Recognition of a DUF4440 protein by a helical minibinder

The surface covered by the binder consisted mostly of beta strands and their adjoining loops, with a helix contributing as well. It was rich in methionine, mixed with aromatic and polar side chains, and belonged to a DUF4440 domain-containing protein from Lactobacillaceae. The binder, 85 residues long, met it with its first and fourth helices.

Target sequence: MTDKEAVLQLYRDHNKYMVAGDVKRLGALLDDDFYLKHMTGMMQDKTTWLGEIQSGQMHYFSSDEAHVDISELSDDQAVLVGQSQVDASIHGSRNTWPLELTLHDQKIDGQWRIMYITARMY

Starting binder sequence: SKKKRKLFEKSAKAFQKFLDAFAEKYPDLFNKIKKLAKENGITFLEAAKLIADDAPEEQKKELKMLIGGMGFMKKKKKELEKEEQ

This is the structural model for those sequences.
């Protein structure tokens, strides 16, 4: 599997496990110091975000990929911008969100991991 | 915890910028929510919830995001205040 394919797979697996509510497999993609910067600029660390998915405070019903671009790729760092239509309840507000995620990834010990994500509406 | 307090304070600052940007982008809607809250003796959040489904379609997604963010910030503030009692 090429680095480009692995970075693309990270984004697709992230969306898949997020929708499935599979916090174990989702957590395996994330660095221990991972954080998510929400569309409002609010930040959550790994443990808090995964806990909210498990409790249902963040609930993802579906994700429909519209566009993906790898804007940076080196031997050990990548930036991927993914745009998806996401039906989700985000802190009690349900909508279909045109969600652009920017994934900042690193390859550590031969494995690609997501270090942090920023989100905006596109 | 101290890490959670620090993350909350960063989030509150960023959310205030989001709120200010919303008020600048949609001043008529923002002022309508303020007026509704004042006239009915309810919070801005409560007033926003009352009119969200009737907001113009262009503005509705951003208003719903604002509502979610305000609810989140209110909940986290209460949780931190309880821990610090």
């Amino acid at each position: 599997m090429t680095d480009k394919e692995a970075v693309l797979q990270l984004y697709r697996d992230h969306n898949k496990y997020m929708v499935a509510g599979d916090v174990k497999r989702l957590g395996a993609l994330l660095d221990d110091d991972f954080y998510l910067k929400h569309m409002t600029g609010m930040m959550q660390d790994k443990t808090t975000w995964l806990g909210e998915i498990q409790s249902g405070q963040m609930h993802y019903f579906s994700s429909d990929e519209a566009h993906v671009d790898i804007s940076e790729l080196s031997d050990d760092q990548a930036v991927l911008v993914g745009q998806s239509q996401v039906d989700a309840s985000i802190h009690g507000s349900r909508n279909t969100w045109p969600l652009e995620l920017t994934l900042h990834d690193q390859k550590i010990d031969g494995q690609w991991r997501i270090m942090y994500i920023t989100a905006r509406m596109y | 915890s101290k890490k959670k307090r620090k993350l909350f304070e960063k989030s509150a600052k960023a959310f205030q910028k989001f709120l200010d940007a919303f008020a600048e982008k949609y001043p008529d809607l923002f002022n309508k929510i303020k007026k509704l809250a004042k006239e009915n003796g309810i919070t801005f959040l409560e007033a926003a919830k009352l009119i969200a489904d009737d907001a113009p379609e262009e503005q509705k997604k951003e208003l719903k995001m604002l509502i979610g963010g305000m609810g989140f910030m209110k909940k986290k503030k209460k949780e931190l205040e309880k821990e610090e009692q």

All structures and outcomes described here were computed, and none was tested by experiment. Each mutant was made from, and compared with, the best design up to that point, called the current lead. At first this was the starting design.

Phe15Asn replaced a ring on the binder's first helix that lay against target Thr40 and Met42. With this substitution, predicted binding came out weaker than for the current lead. The mutant could not be placed reliably on the target, probably because a small polar amide was a poor partner for the threonine methyl group and the methionine side chain.

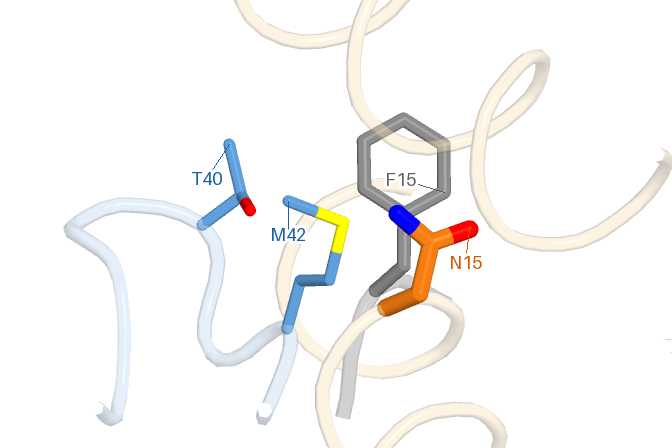
Phe15Asn beside target Thr40 and Met42, with the old side chain in gray, the new one in orange and target residues in blue. Throughout, dashed lines are the polar contacts of just the one model drawn; the text counts only contacts that most of the models share.

Lys49Gln removed a charge from the binder's third helix, at a position with no consistent target contact. Judged against the current lead, the modelled hold was neither firmer nor looser. The mutant's placement was uncertain, however, which left some doubt over the tie, and the lead was kept.

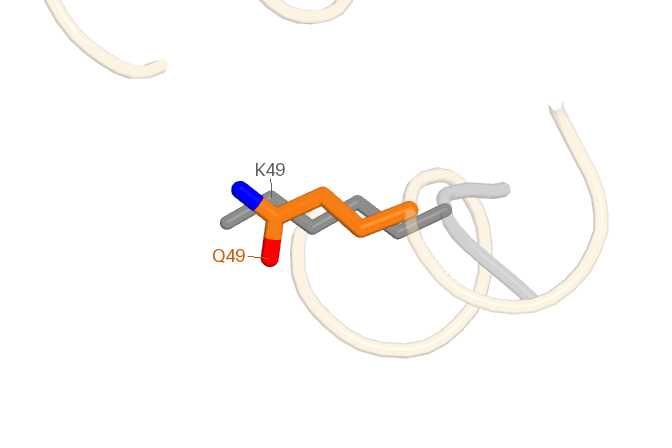
Lys49Gln, with no target residue near enough to be drawn.

Ser11Met lengthened a first-helix residue that touched target Met42 and hydrogen-bonded to the backbone of Met43. The prediction was for essentially unchanged binding. The binder sat differently, with its Met11 against target Met121, so the tie seemed to reflect an alternative arrangement of similar merit. It was not adopted.

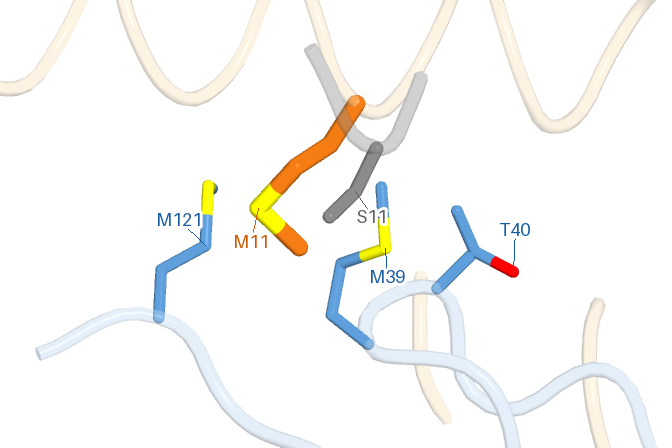
Ser11Met with target Met39, Thr40 and Met121, the old binder superimposed on the new pose.

Phe15Leu put an aliphatic side chain where the ring met target Thr40 and Met42. A binder carrying it was expected to track the current lead closely. Leucine kept both partners, and binder Phe72 gained a contact with target Glu52. Taken with the asparagine mutant, this suggested that nonpolar bulk mattered more here than aromaticity. Phenylalanine stayed.

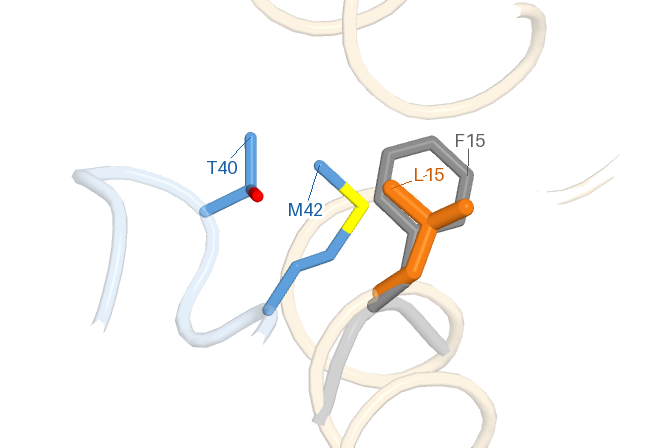
Phe15Leu beside target Thr40 and Met42.

Leu7Asn introduced an amide early in the first helix, where leucine rested on target Met43, Gln44 and Asp45. The substitution was predicted to reduce affinity. No dependable bound arrangement emerged, perhaps because nonpolar contact at this end of the helix helped to seat the starting design.

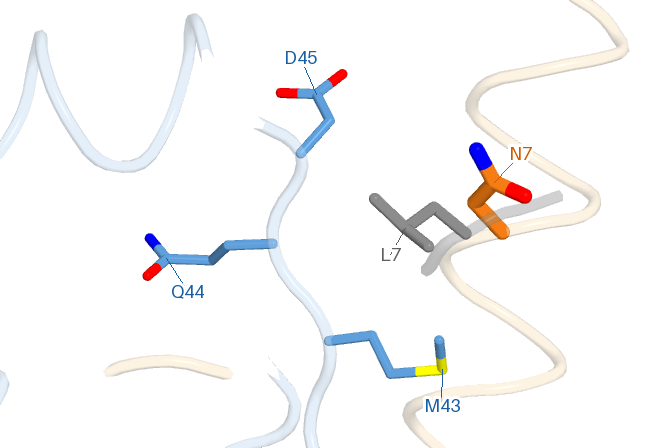
Leu7Asn, superimposed on the earlier design's pose, with target Met43, Gln44 and Asp45.

Gly68Val added a side chain on the fourth helix, where glycine only grazed target Ile90, His91 and Ser93. With valine, computed binding came out about equal to that of the current lead, which was retained. Valine met target Ile90, but the backbone of binder Lys64 lost its hydrogen bond to target Ser93, and the effects may have cancelled.

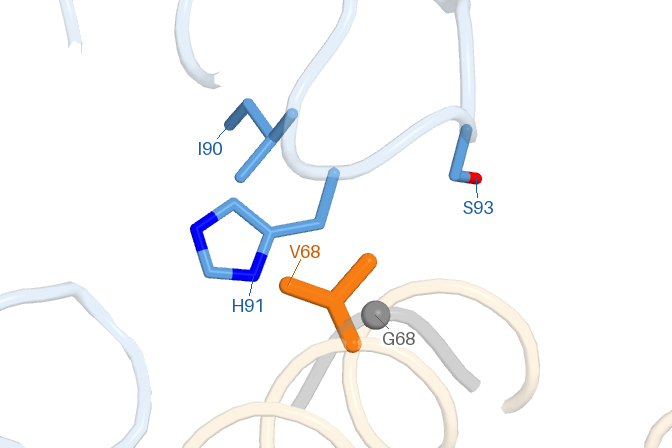
Gly68Val near target Ile90, His91 and Ser93.

Phe18His exchanged the first-helix ring that covered target Thr40 for a smaller, more polar one. Relative to the current lead, the predicted grip was looser. The complex was too uncertain for contacts to be assigned, but imidazole probably offered less nonpolar surface and cost more to remove from water.

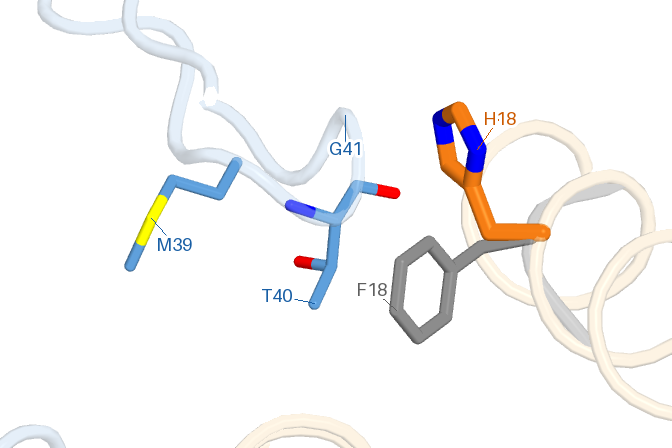
Phe18His, superimposed on the earlier design's pose, with target Met39, Thr40 and Gly41.

Lys64Asp reversed the charge of a fourth-helix residue whose backbone hydrogen-bonded to target Ser93. Predicted binding stayed flat, and lysine was kept. Aspartate preserved that bond and added another to target Asn95, while binder Leu7 parted from target Gln44. A backbone interaction plausibly depended little on the side chain attached.

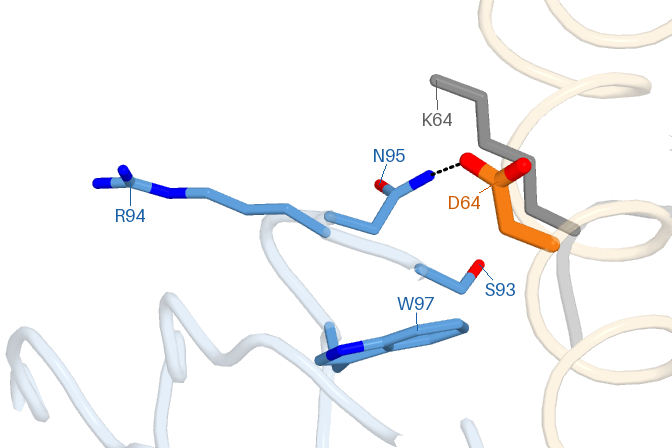
Lys64Asp with target Ser93, Arg94, Asn95 and Trp97.

Phe18Tyr added a hydroxyl to the ring over target Thr40. With tyrosine included, the binder was expected to perform much like the current lead, and did not replace it. The Thr40 contact survived, binder Lys64 reached target Trp97, and binder Leu7 lost target Gln44. Unlike histidine, tyrosine retained the six-membered ring, which may explain why it was tolerated.

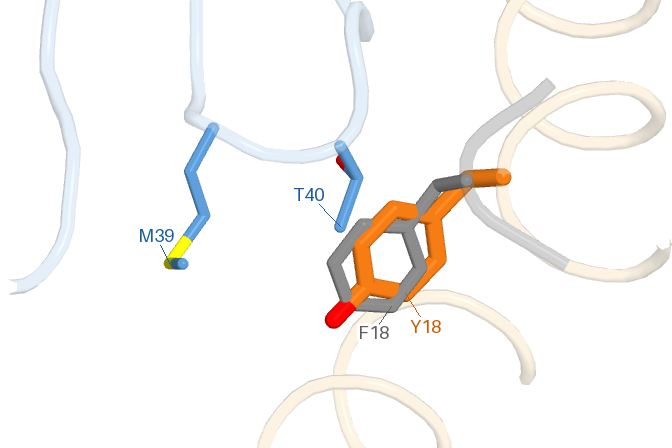
Phe18Tyr beside target Met39 and Thr40.

Glu62Leu replaced a fourth-helix carboxylate that only brushed target Met121. The calculation classed the substitution as affinity-reducing. It gave no trustworthy placement, and so faint an original contact did not explain the loss.

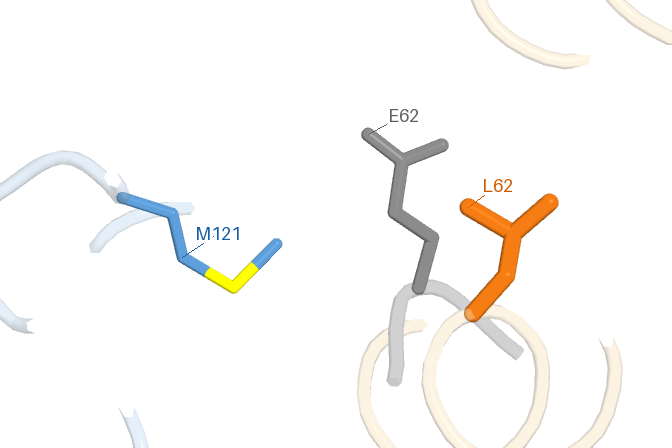
Glu62Leu near target Met121.

Met65Glu put a charge on the fourth helix where methionine nestled among target Met39, Thr40 and Trp97. With glutamate, modelled binding came out weaker than for the current lead. The mutant found no well-defined seat, most likely because a carboxylate would have had to shed water in largely nonpolar surroundings with no countercharge.

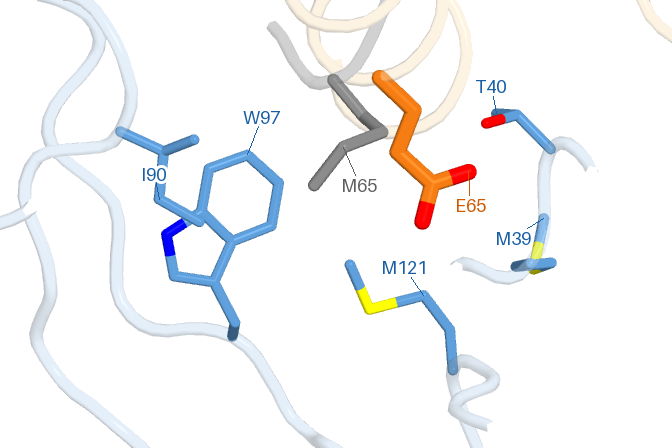
Met65Glu among target Met39, Thr40, Ile90, Trp97 and Met121.

Ser11Asn placed an amide where serine touched target Met42 and bonded to the backbone of Met43. Judged against the current lead, still the starting design, the predicted hold was far firmer, and this mutant became the lead. Asparagine kept the same interactions. Elsewhere, binder Phe18, Lys61 and Lys64 gained contacts with target Met39, Met121 and Trp97, respectively, while binder Leu7 left target Met43, Gln44 and Asp45. The longer polar side chain may have let the helices settle differently while keeping a hydrogen bond that methionine had not supplied.

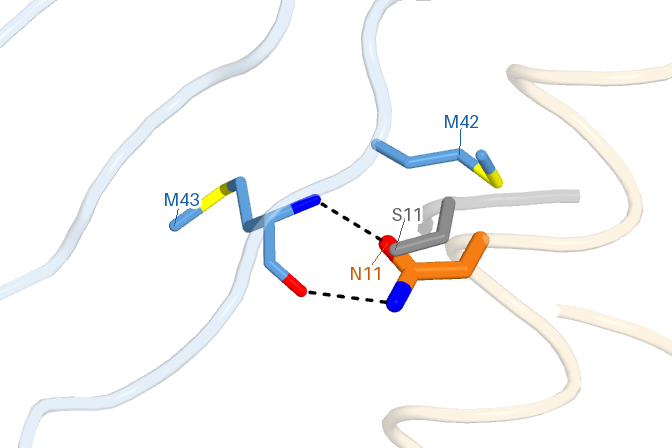
Ser11Asn beside target Met42 and Met43.

Lys75Glu, made with Asn11 in place, reversed the charge of a fourth-helix residue that touched and hydrogen-bonded to target Gln57. Predicted binding went up, and the substitution was carried forward. Glutamate lay against target His91, whose imidazole may have suited a carboxylate better than a nearby positive charge.

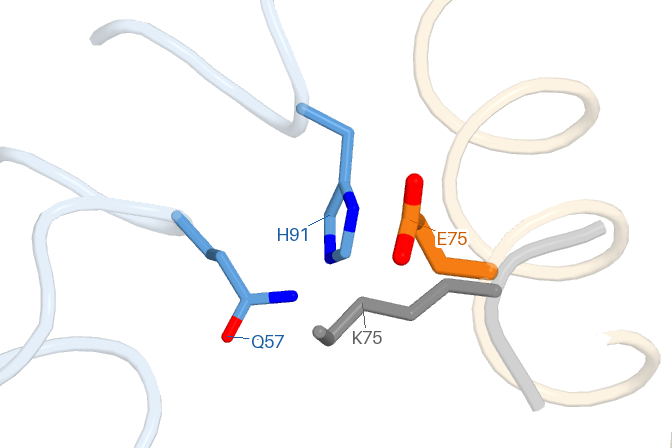
Lys75Glu with target Gln57 and His91.

Phe72Met replaced a fourth-helix ring that contacted target Met42, Gln44, Glu52 and His91. A binder including it was expected to outbind the current lead, and it took over as lead. Methionine kept only Met42 and His91. Its flexible chain perhaps fitted between them more comfortably, without pressing a nonpolar ring against the polar Gln44 and Glu52.

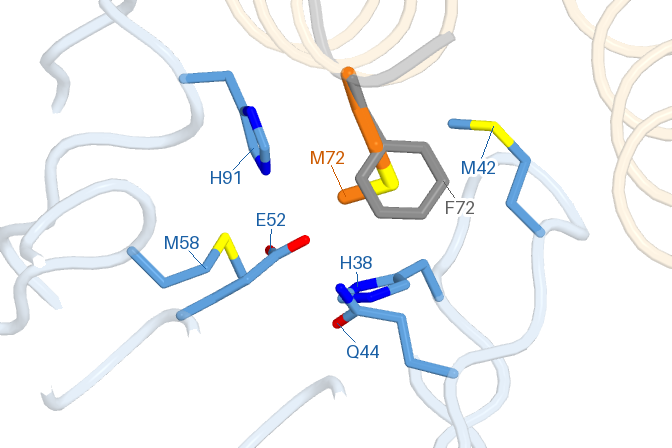
Phe72Met with target His38, Met42, Gln44, Glu52, Met58 and His91.

Glu75Tyr removed a glutamate that, in this lead, lay against target His91 and hydrogen-bonded to both it and Gln57. The substitution was computed to lower affinity, so glutamate remained. Tyrosine touched both residues but bonded to neither. Binder Lys61 also traded its backbone hydrogen bond with target Trp97 for a bond to the Thr96 backbone, and binder Lys64 gained contact with Trp97. Since glutamate was favored over both lysine and tyrosine, the site appeared to prefer a charged hydrogen-bond acceptor.

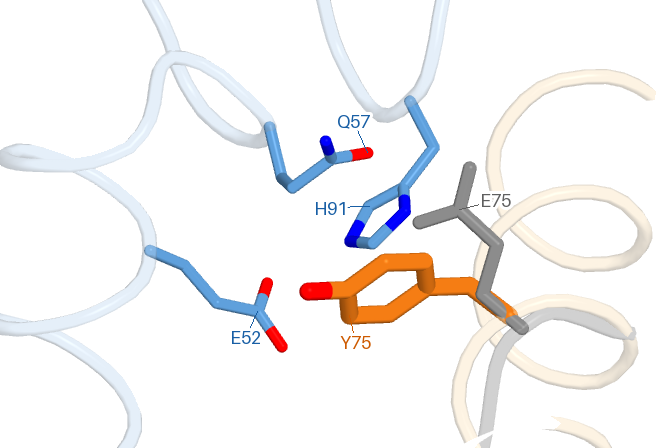
Glu75Tyr with target Glu52, Gln57 and His91.

Glu62Val shortened a binder side chain that by now rested on target Met121. With valine, predicted binding came out level with the current lead, which stood. The Met121 contact persisted. Contacts did not explain why valine was tolerated when leucine had not been, although the two were tried in different leads.

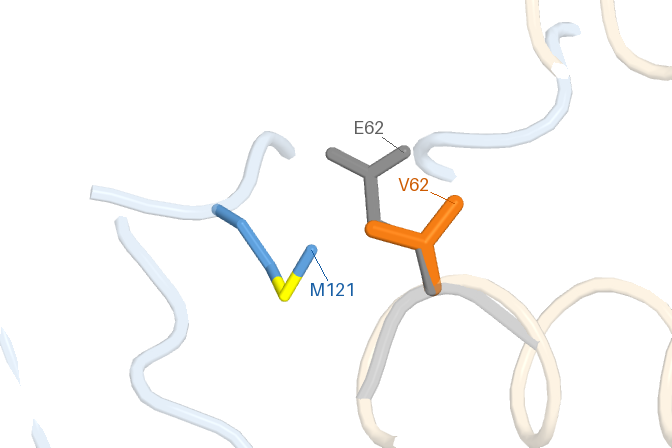
Glu62Val near target Met121.

Lys76Leu replaced a fourth-helix lysine that formed a salt bridge with target Glu52. Compared with the current lead, the modelled grip was neither tighter nor slacker, and lysine was retained. Leucine only skimmed target Met42. Binder Met72 gained contact with target Gln44, and binder Glu75 lost its hydrogen bond to target His91. The salt bridge probably contributed little on balance, as is common where water competes for the charges.

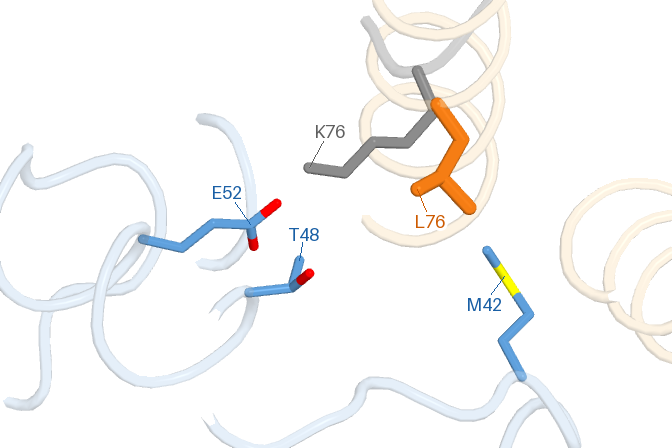
Lys76Leu with target Met42, Thr48 and Glu52.

The best design overall combined Ser11Asn, Phe72Met and Lys75Glu. It was predicted to bind far better than the starting design, with a confidently modelled interface.

Final binder sequence: SKKKRKLFEKNAKAFQKFLDAFAEKYPDLFNKIKKLAKENGITFLEAAKLIADDAPEEQKKELKMLIGGMGMMKEKKKELEKEEQ

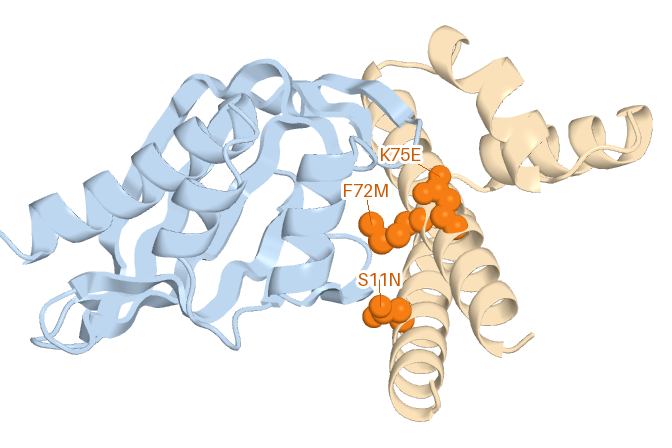
The final complex, with the target in pale blue, the binder in pale orange and the side chains that differ from the start as orange spheres.

The predictions favored a nonpolar core over the target's stretch from Met39 to Met42 and its nearby Ile90 and Trp97. On the binder, this meant phenylalanine or leucine at position 15, phenylalanine or tyrosine at 18, methionine at 65, and methionine in preference to phenylalanine at 72. Around that core they favored well-matched polar groups, above all Asn11 against the backbone of target Met43, and also Glu75 facing target Gln57 and His91. Binder positions 64, 68 and 76 tolerated the substitutions tried, without predicted gain. The changes to avoid were smaller polar residues at 15 and 18, a carboxylate at 65 and tyrosine at 75, along with asparagine at 7 and leucine at 62, at least in the starting design.